# Around H65: Questions for a Binder of a Rieske Protein

Look first at H65, a loop histidine on the target, with W64 just before it and A66 and W67 just after. The target is a Rieske (2Fe-2S) protein from Phycisphaerae, and in this family paired histidines help hold the iron-sulfur cluster. What should a binder place against such a surface?

Target sequence: MAWTSLCELNELNEGEGKYVEIGGFKLALFLHQGAVYTMDNYCPHAGGNLAAGWVHEGCAVCPWHAWPFRLDNGELRDSPGCKVTTYKTRVFKMEGKPELVQAELPMY

The binder is a 76-residue minibinder that meets the site with two helices. Helix 1 brings F22 to a pocket of W54, H56, V61 and A66, while E18 pairs with R77. Helix 2 brings S56 to W64, E59 and M60 to H65, and L67, K70 and Y71 to D78.

Starting design: SEEEREEIKRKIKRLEKEQPEFERRIRREFAKQESKLKKAGDEEGLRENAIQFEISMAEMREYYASLLAKYRKLLQ

In silico complex, binder last:
């Protein structure tokens, strides 16, 4: 596991997703109430693009079928047995430089 | 228990409120995609977007209907 820079914090908008592809990972990033979240981008239901979805009451909502996955743990709300992998996420601050969104990703 | 019953009622009310909101949001997202495809002159993409919209709306409605039926049965 290693901290990997995904984008600048200012590239994220509250309640919207952002797609990032890095090191073979296809990720959806979300900003919600000042916190940043990272999960696998593709909805396990039908492969919908979670980064193209929205945030509702602490969930990333898939734009294809409105399946709500909890931002904090990736679990489908209201229905067991469906989960999106989430990754530890932080804002890395450097003096005089843009803040970076980083996720802890497996090394190859 | 009575707490479990009240939690189920809250879930039902949440789902009933959410479904029309999410239907409107899905419709908006597919309309945005349609507009982009029209500007790009992508006729195949327009056809695929329309088909996917109908599938997405039907599957979302089935998802909500299944959850509501499950929770309502638990209250009987």
């Amino acid at each position: 596991m290693a901290w990997t820079s995904l984008c600048e914090l200012n590239e994220l908008n509250e309640g919207e997703g952002k797609y990032v592809e890095i090191g073979g990972f296809k990720l959806a990033l979300f900003l919600h109430q000042g916190a940043v979240y990272t999960m696998d981008n593709y909805c396990p239901h039908a492969g919908g693009n979670l980064a193209a979805g929205w945030v509702h009451e602490g969930c990333a909502v898939c734009p294809w079928h409105a399946w709500p996955f909890r931002l904090d743990n990736g679990e489908l709300r209201d229905s067991p047995g469906c989960k999106v992998t989430t990754y530890k996420t932080r804002v890395f601050k450097m003096e005089g430089k843009p803040e970076l969104v980083q996720a802890e990703l497996p090394m190859y | 228990s009575e707490e479990e019953r009240e939690e189920i009622k809250r879930k039902i009310k949440r789902l009933e409120k959410e479904q029309p909101e999410f239907e409107r949001r899905i419709r908006r997202e597919f309309a945005k995609q349609e507009s982009k495809l029209k500007k790009a002159g992508d006729e195949e993409g327009l056809r695929e977007n329309a088909i996917q919209f109908e599938i997405s709306m039907a599957e979302m409605r089935e998802y909500y209907a299944s959850l509501l039926a499950k929770y309502r049965k638990l209250l009987q």

Nothing here is measured: the structures are modelled, and each swap's effect is inferred from how a structure prediction model rates the interface. Each mutant is compared with the running best, which at first is the starting design.

## 1. E18Q with F22H

What if two helix 1 residues change together, the acid E18 to glutamine and the aromatic F22 to histidine? The mutant scores far below the running best, which stays as it is. E18 had hydrogen-bonded to target H56 and formed a salt bridge with R77; F22 had filled the W54, H56, V61 and A66 pocket. The model now settles on no reliable pose, so there are no new contacts to read. Losing a charge and a greasy ring probably both hurt, but the pair can't be separated.

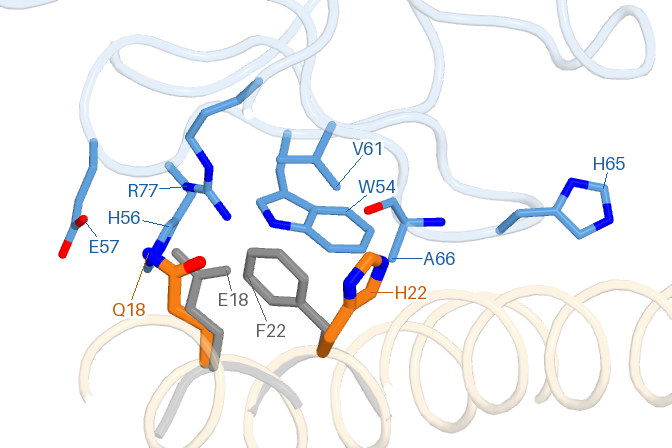
E18Q and F22H laid onto the earlier design's pose, with old side chains gray, new ones orange and target residues, including W54, H56 and R77, blue. Each close-up shows one of several predicted models, with close polar atoms joined by dashes; the discussion ignores those that don't recur across predictions.

## 2. F22L

Does the F22 pocket need a ring, or will any greasy side chain do? With F22L alone, the mutant scores below the running best, and F22 is kept. Again no trustworthy pose emerges. Leucine is nonpolar too, so the likely loss is the size and flat face that phenylalanine offers W54 and H56.

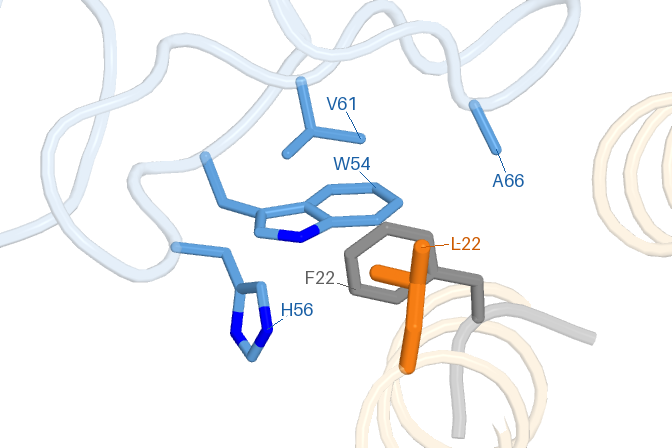
F22L beside target residues W54, H56, V61 and A66.

## 3. R25Y with E59F

Can more aromatic surface help? R25, on helix 1, lies against target W54; E59, on helix 2, hydrogen-bonds to H65 and packs against it. Swapping in R25Y and E59F is predicted to weaken binding, so neither is carried forward. The docked arrangement is uncertain. Phenylalanine can't replace the hydrogen bond of E59, which may be part of the cost, though R25Y could share the blame.

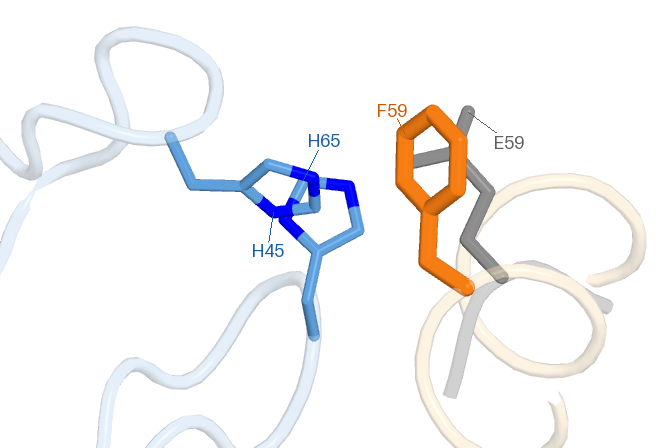
E59F beside target residues H45 and H65.

## 4. R25L with Y71F

What if R25 becomes leucine, while Y71 on helix 2 loses only its hydroxyl, as Y71F? The mutant scores level with the running best, which is retained. L25 still covers target W54. F71 can't make the old hydrogen bond to D78 and hardly reaches it, and I26 lets go of A66. The model seems to count these losses as minor.

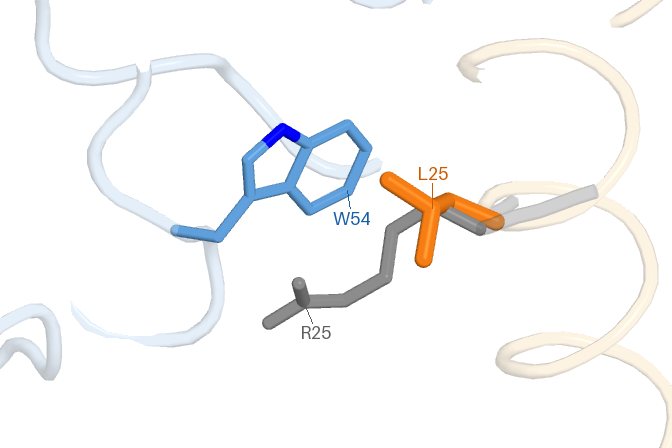
R25L beside target residue W54.

## 5. S56N

S56 sits on helix 2, its side chain hydrogen-bonded to the backbone of target W64. What does the slightly longer asparagine do there? S56N scores far above the running best and becomes the new one. The hydrogen bond to W64's backbone survives, and N56 now also packs against H65. Elsewhere Y63 gains a hydrogen bond to S79, while I26 loses A66 and Q52 loses W64. A plausible reason is that asparagine keeps serine's polarity and adds reach.

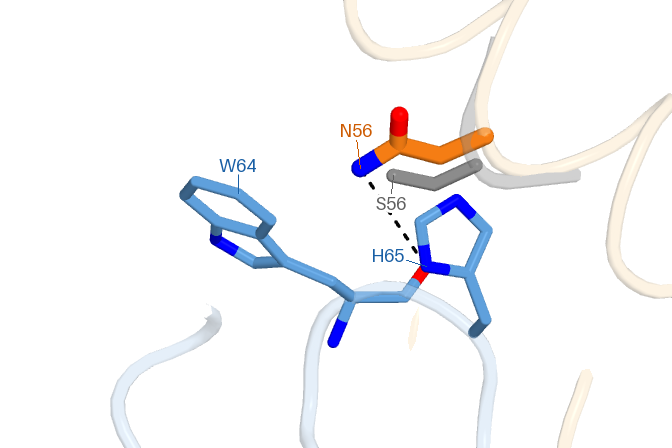
S56N beside target residues W64 and H65.

## 6. R25F

With N56 in place, would a phenylalanine at 25 stack better on target W54? R25F scores below the running best, and R25 stays. F25 does still pack on W54, I26 regains A66, and Y63 reaches L76; only M60's contact with A66 goes. The contacts don't account for the drop.

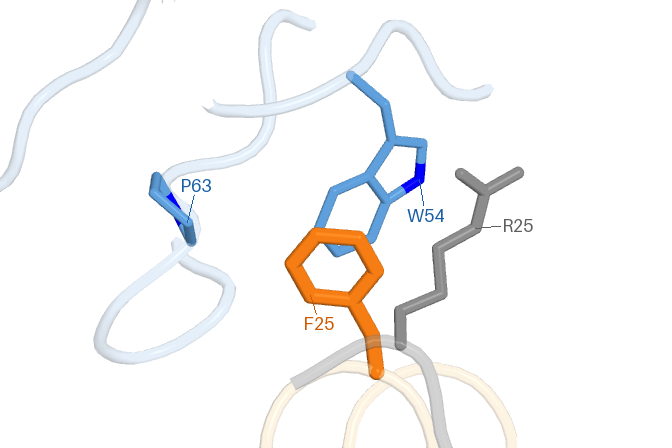
R25F beside target residues W54 and P63.

## 7. L67A

How much does L67, on helix 2 against target D78, really contribute? Trimmed to alanine, it is predicted to weaken binding, so L67 remains. A67 scarcely meets D78. Y63 gives up its hydrogen bond to S79 for packing on P68 and L76, M60 loses A66, and E59 picks up H45. Alanine is probably too small to fill the space.

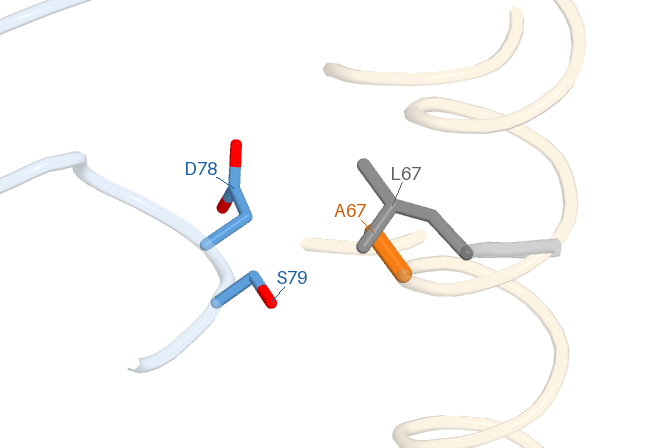
L67A beside target residues D78 and S79.

## 8. K17R with Q52R

What do two arginines do where the running best makes no steady contact, K17R on helix 1 and Q52R on helix 2? Essentially nothing: the mutant scores on a par with the running best, which is unchanged. Neither arginine finds a lasting partner on the target. A positive charge with nothing to meet would be expected to add little.

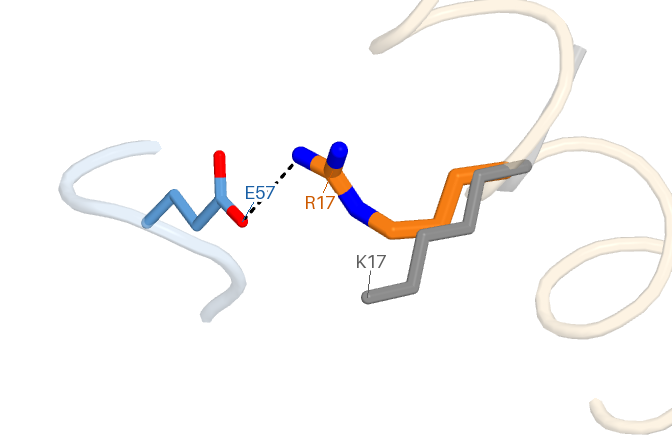
K17R with target residue E57.

## 9. E18G with L67Q

Now change both helices: E18 to glycine, L67 to glutamine. The mutant scores far below the running best, and both swaps are dropped. Before, E18 held R77 through a salt bridge and L67 lay against D78; afterwards the model can't place the binder with confidence. Glycine has no side chain to answer R77's charge, a likely part of the loss, but L67Q may contribute as well.

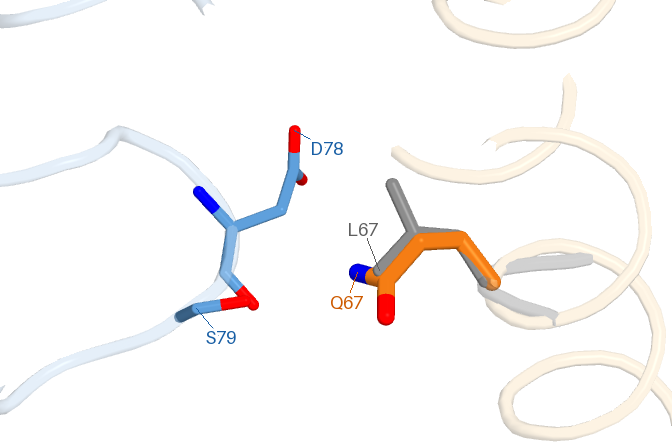
L67Q laid onto the earlier design's pose, beside target residues D78 and S79.

## 10. N56Y with K70H

If N56 does well, would a bulkier tyrosine do better, alongside K70H further down helix 2? It is predicted to weaken binding greatly, and the running best holds. Y56 packs on both W64 and H65 but loses the hydrogen bond to W64's backbone. H70 loses the one K70 made to D78's backbone. M60's contact with A66 and Y63's bond to S79 also vanish, while E18 gains packing on H56. Lost polar contacts fit the result, though the two swaps can't be weighed separately.

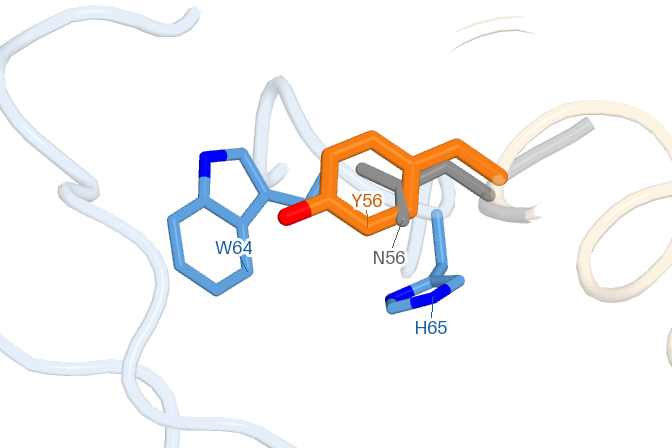
N56Y beside target residues W64 and H65.

## 11. M60F

M60, on helix 2, touches target H65 and A66. Is a ring as good as methionine's flexible chain? About as good: M60F scores nearly the same, and M60 is kept. F60 holds A66 but leaves H65, while I26 gains A66 and E18 gains H56. Both side chains are large and nonpolar, which may be why the exchange balances.

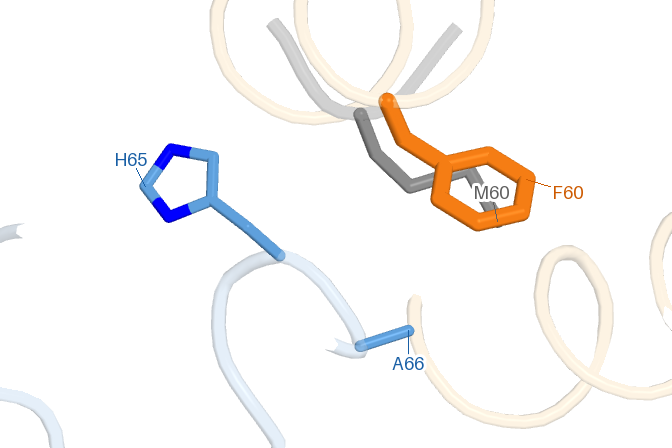
M60F beside target residues H65 and A66.

## 12. E21L with F22E

What if grease and charge trade places on helix 1, with E21L next to F22E? The mutant falls far below the running best and goes no further. E21 had only grazed H56, whereas F22 filled the pocket of W54, H56, V61 and A66. No dependable pose remains. A charged side chain suits that largely nonpolar pocket poorly, a likely cause, though E21L came along with it.

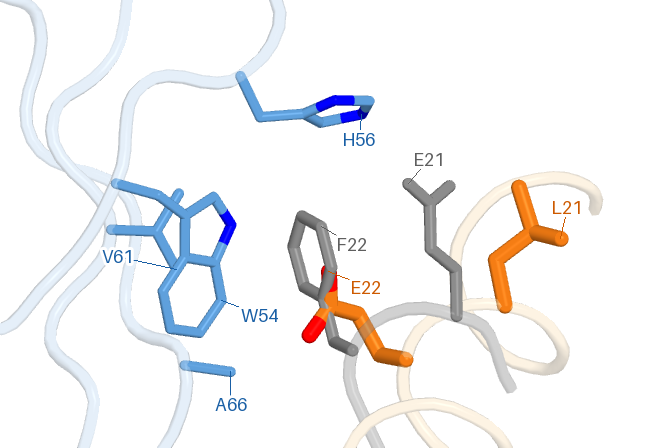
E21L and F22E beside target residues W54, H56, V61 and A66.

## 13. K73A

Does K73, near the end of helix 2, matter at all? Its swap to alanine leaves the score about where it was, and K73 stays. Neither side chain has a steady contact with the target, so little change is expected.

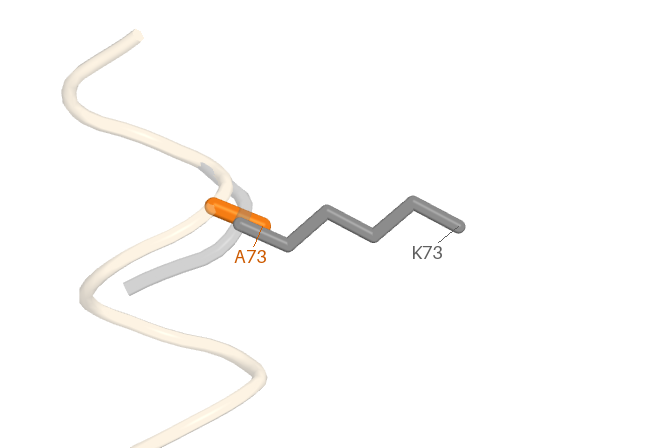
K73A, with no target residue close enough to be drawn.

## 14. Y63F with Y71F

How much do two tyrosine hydroxyls on helix 2 matter? Removing both, by Y63F and Y71F, scores below the running best, so both tyrosines remain. F63 spreads over W67, P68 and L76 but loses its hydrogen bond to S79; F71 packs on D78 without the former hydrogen bond. K11 gains a salt bridge with D78, and M60 loses A66. The missing hydroxyls are a reasonable suspect, but the swaps came as a pair.

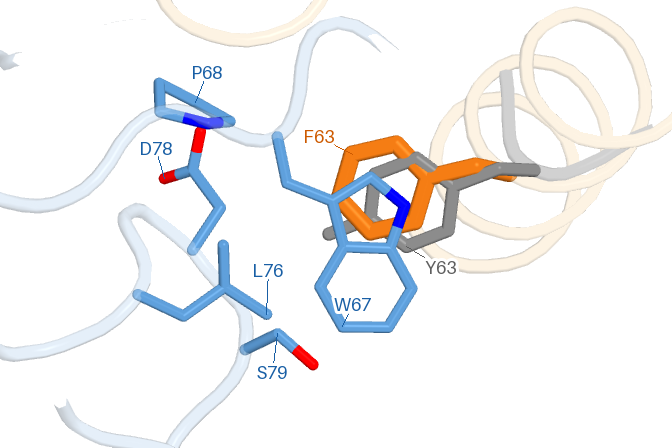
Y63F beside target residues W67, P68, L76, D78 and S79.

## 15. L67H

Could a polar side chain at 67 gain more from D78 and S79? H67 does gain hydrogen bonds, to D78's backbone and to S79, yet L67H scores far below the running best. L67 stays. Y63 loses its bond to S79 and M60 its contact with A66. Those losses may matter, but the contacts alone don't explain so large a fall.

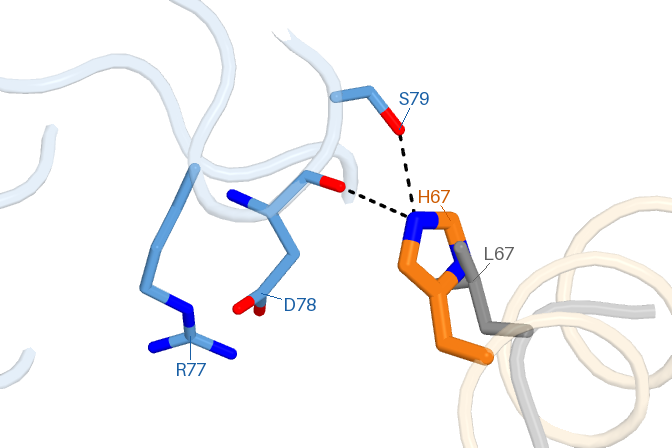
L67H beside target residues R77, D78 and S79.

## 16. M60S with Y63S

What if two large side chains on helix 2 shrink to serine? M60S with Y63S is predicted to weaken binding greatly, and the running best stands. M60 had covered H65 and A66; Y63 had packed on W67 and bonded to S79. The model finds no convincing pose. Serine is small and polar, so lost nonpolar cover is the likely trouble, with the shares unknown.

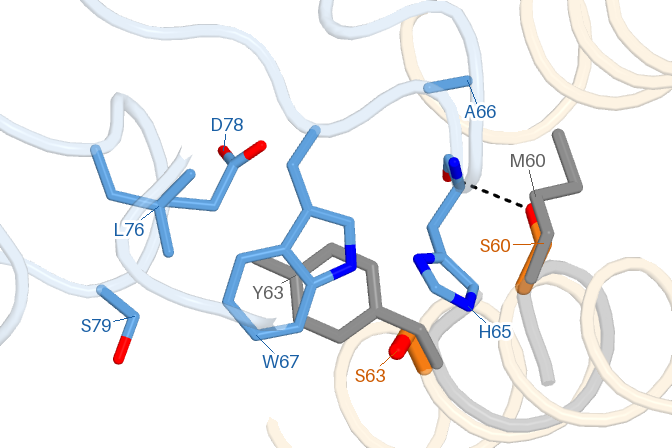
M60S and Y63S beside target residues H65, A66, W67, L76, D78 and S79.

## 17. R25L

Back to position 25: what does leucine do there by itself? R25L scores about even with the running best, which keeps R25. Either side chain packs on target W54, so the model appears to accept both.

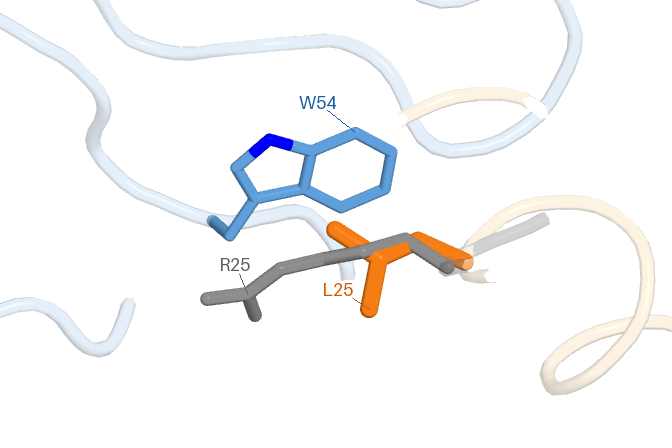
R25L beside target residue W54.

## 18. E29Y with Q52R

E29, on helix 1, barely grazes target A52, and Q52, on helix 2, has no steady contact. What do E29Y and Q52R offer together? The mutant scores far above the running best and takes its place. Y29 packs on A52, P63 and W64, and R52 now lies on W64. Tyrosine's broad ring probably suits this patch better than a charged glutamate, but the gain belongs to the pair.

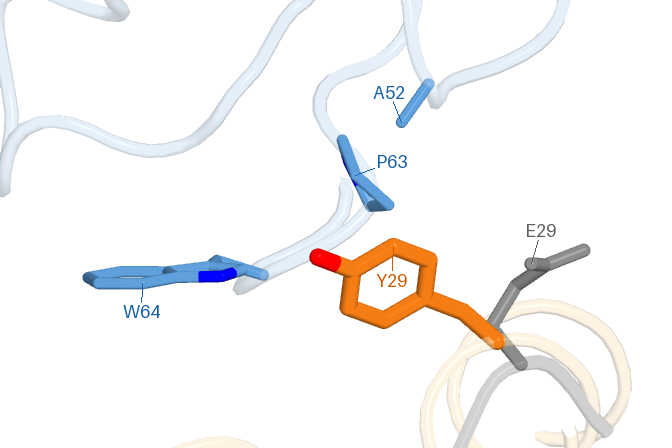
E29Y beside target residues A52, P63 and W64.

## 19. N56M with Y63F

In this new running best, N56 hydrogen-bonds to both W64's backbone and H65. Can greasier side chains, N56M and Y63F, replace such polar contacts? The mutant scores far below, and neither swap is kept. M56 packs on A46, W64 and H65 but makes no hydrogen bond, and F63 loses S79. E59 drops H65 altogether, and Y29 drops A52. Lost polarity is a likely factor, with the blame shared between the swaps.

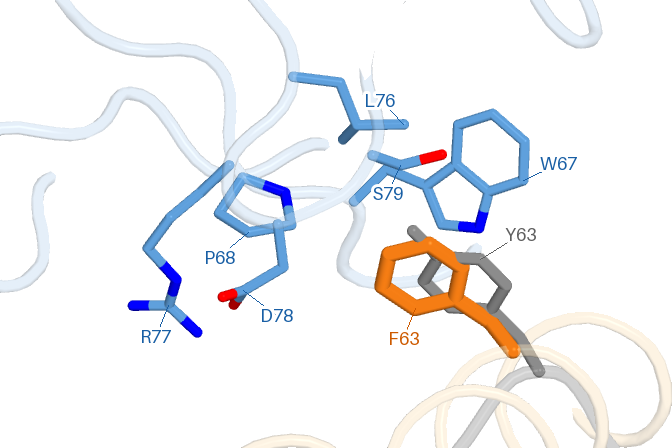
Y63F beside target residues W67, P68, L76, R77, D78 and S79.

The overall best is therefore the starting design with S56N, E29Y and Q52R, predicted to bind far more strongly than the start.

Final design: SEEEREEIKRKIKRLEKEQPEFERRIRRYFAKQESKLKKAGDEEGLRENAIRFEINMAEMREYYASLLAKYRKLLQ

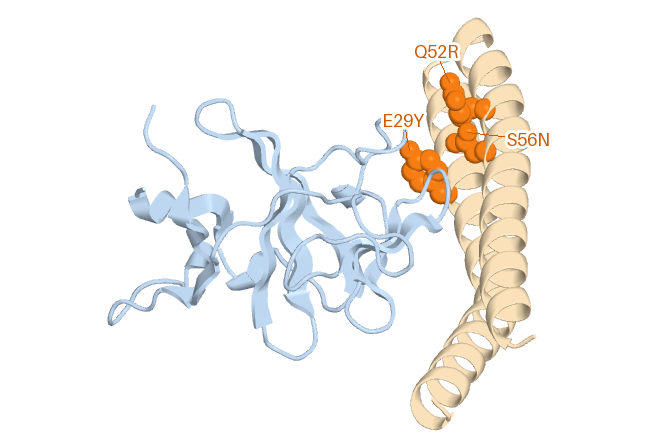
The whole final complex, target pale blue and binder pale orange, with the side chains that differ from the start as orange spheres.

## What this target wants from a binder

What do the predictions favor? In the pocket of W54, H56, V61 and A66, they favor phenylalanine at 22: leucine alone scores lower, and the pairs carrying histidine or glutamate fall much further. Over W54, position 25 accepts arginine or leucine, but phenylalanine scores lower.

Facing W64 and H65, position 56 favors a compact polar side chain, asparagine above serine. Tyrosine and methionine fare badly there, though each arrived with a second swap. Nearby, a tyrosine at 29 with an arginine at 52 looks valuable as a pair; an arginine at 52 did nothing visible when paired with K17R in an earlier background.

Position 60 wants a large nonpolar side chain, methionine or phenylalanine. Position 67 wants leucine, since alanine and histidine each score lower alone. Keeping tyrosine at 63, and acids at 18 and 59 to meet R77 and H65, is sensible but less certain, because those positions changed only in pairs. The hydroxyl of Y71 may be dispensable.

What is best avoided? Charge in the F22 pocket, small side chains where the interface needs bulk, and trading N56's hydrogen bonds for grease. Effort at 17 or 73, away from any steady contact, is expected to change little.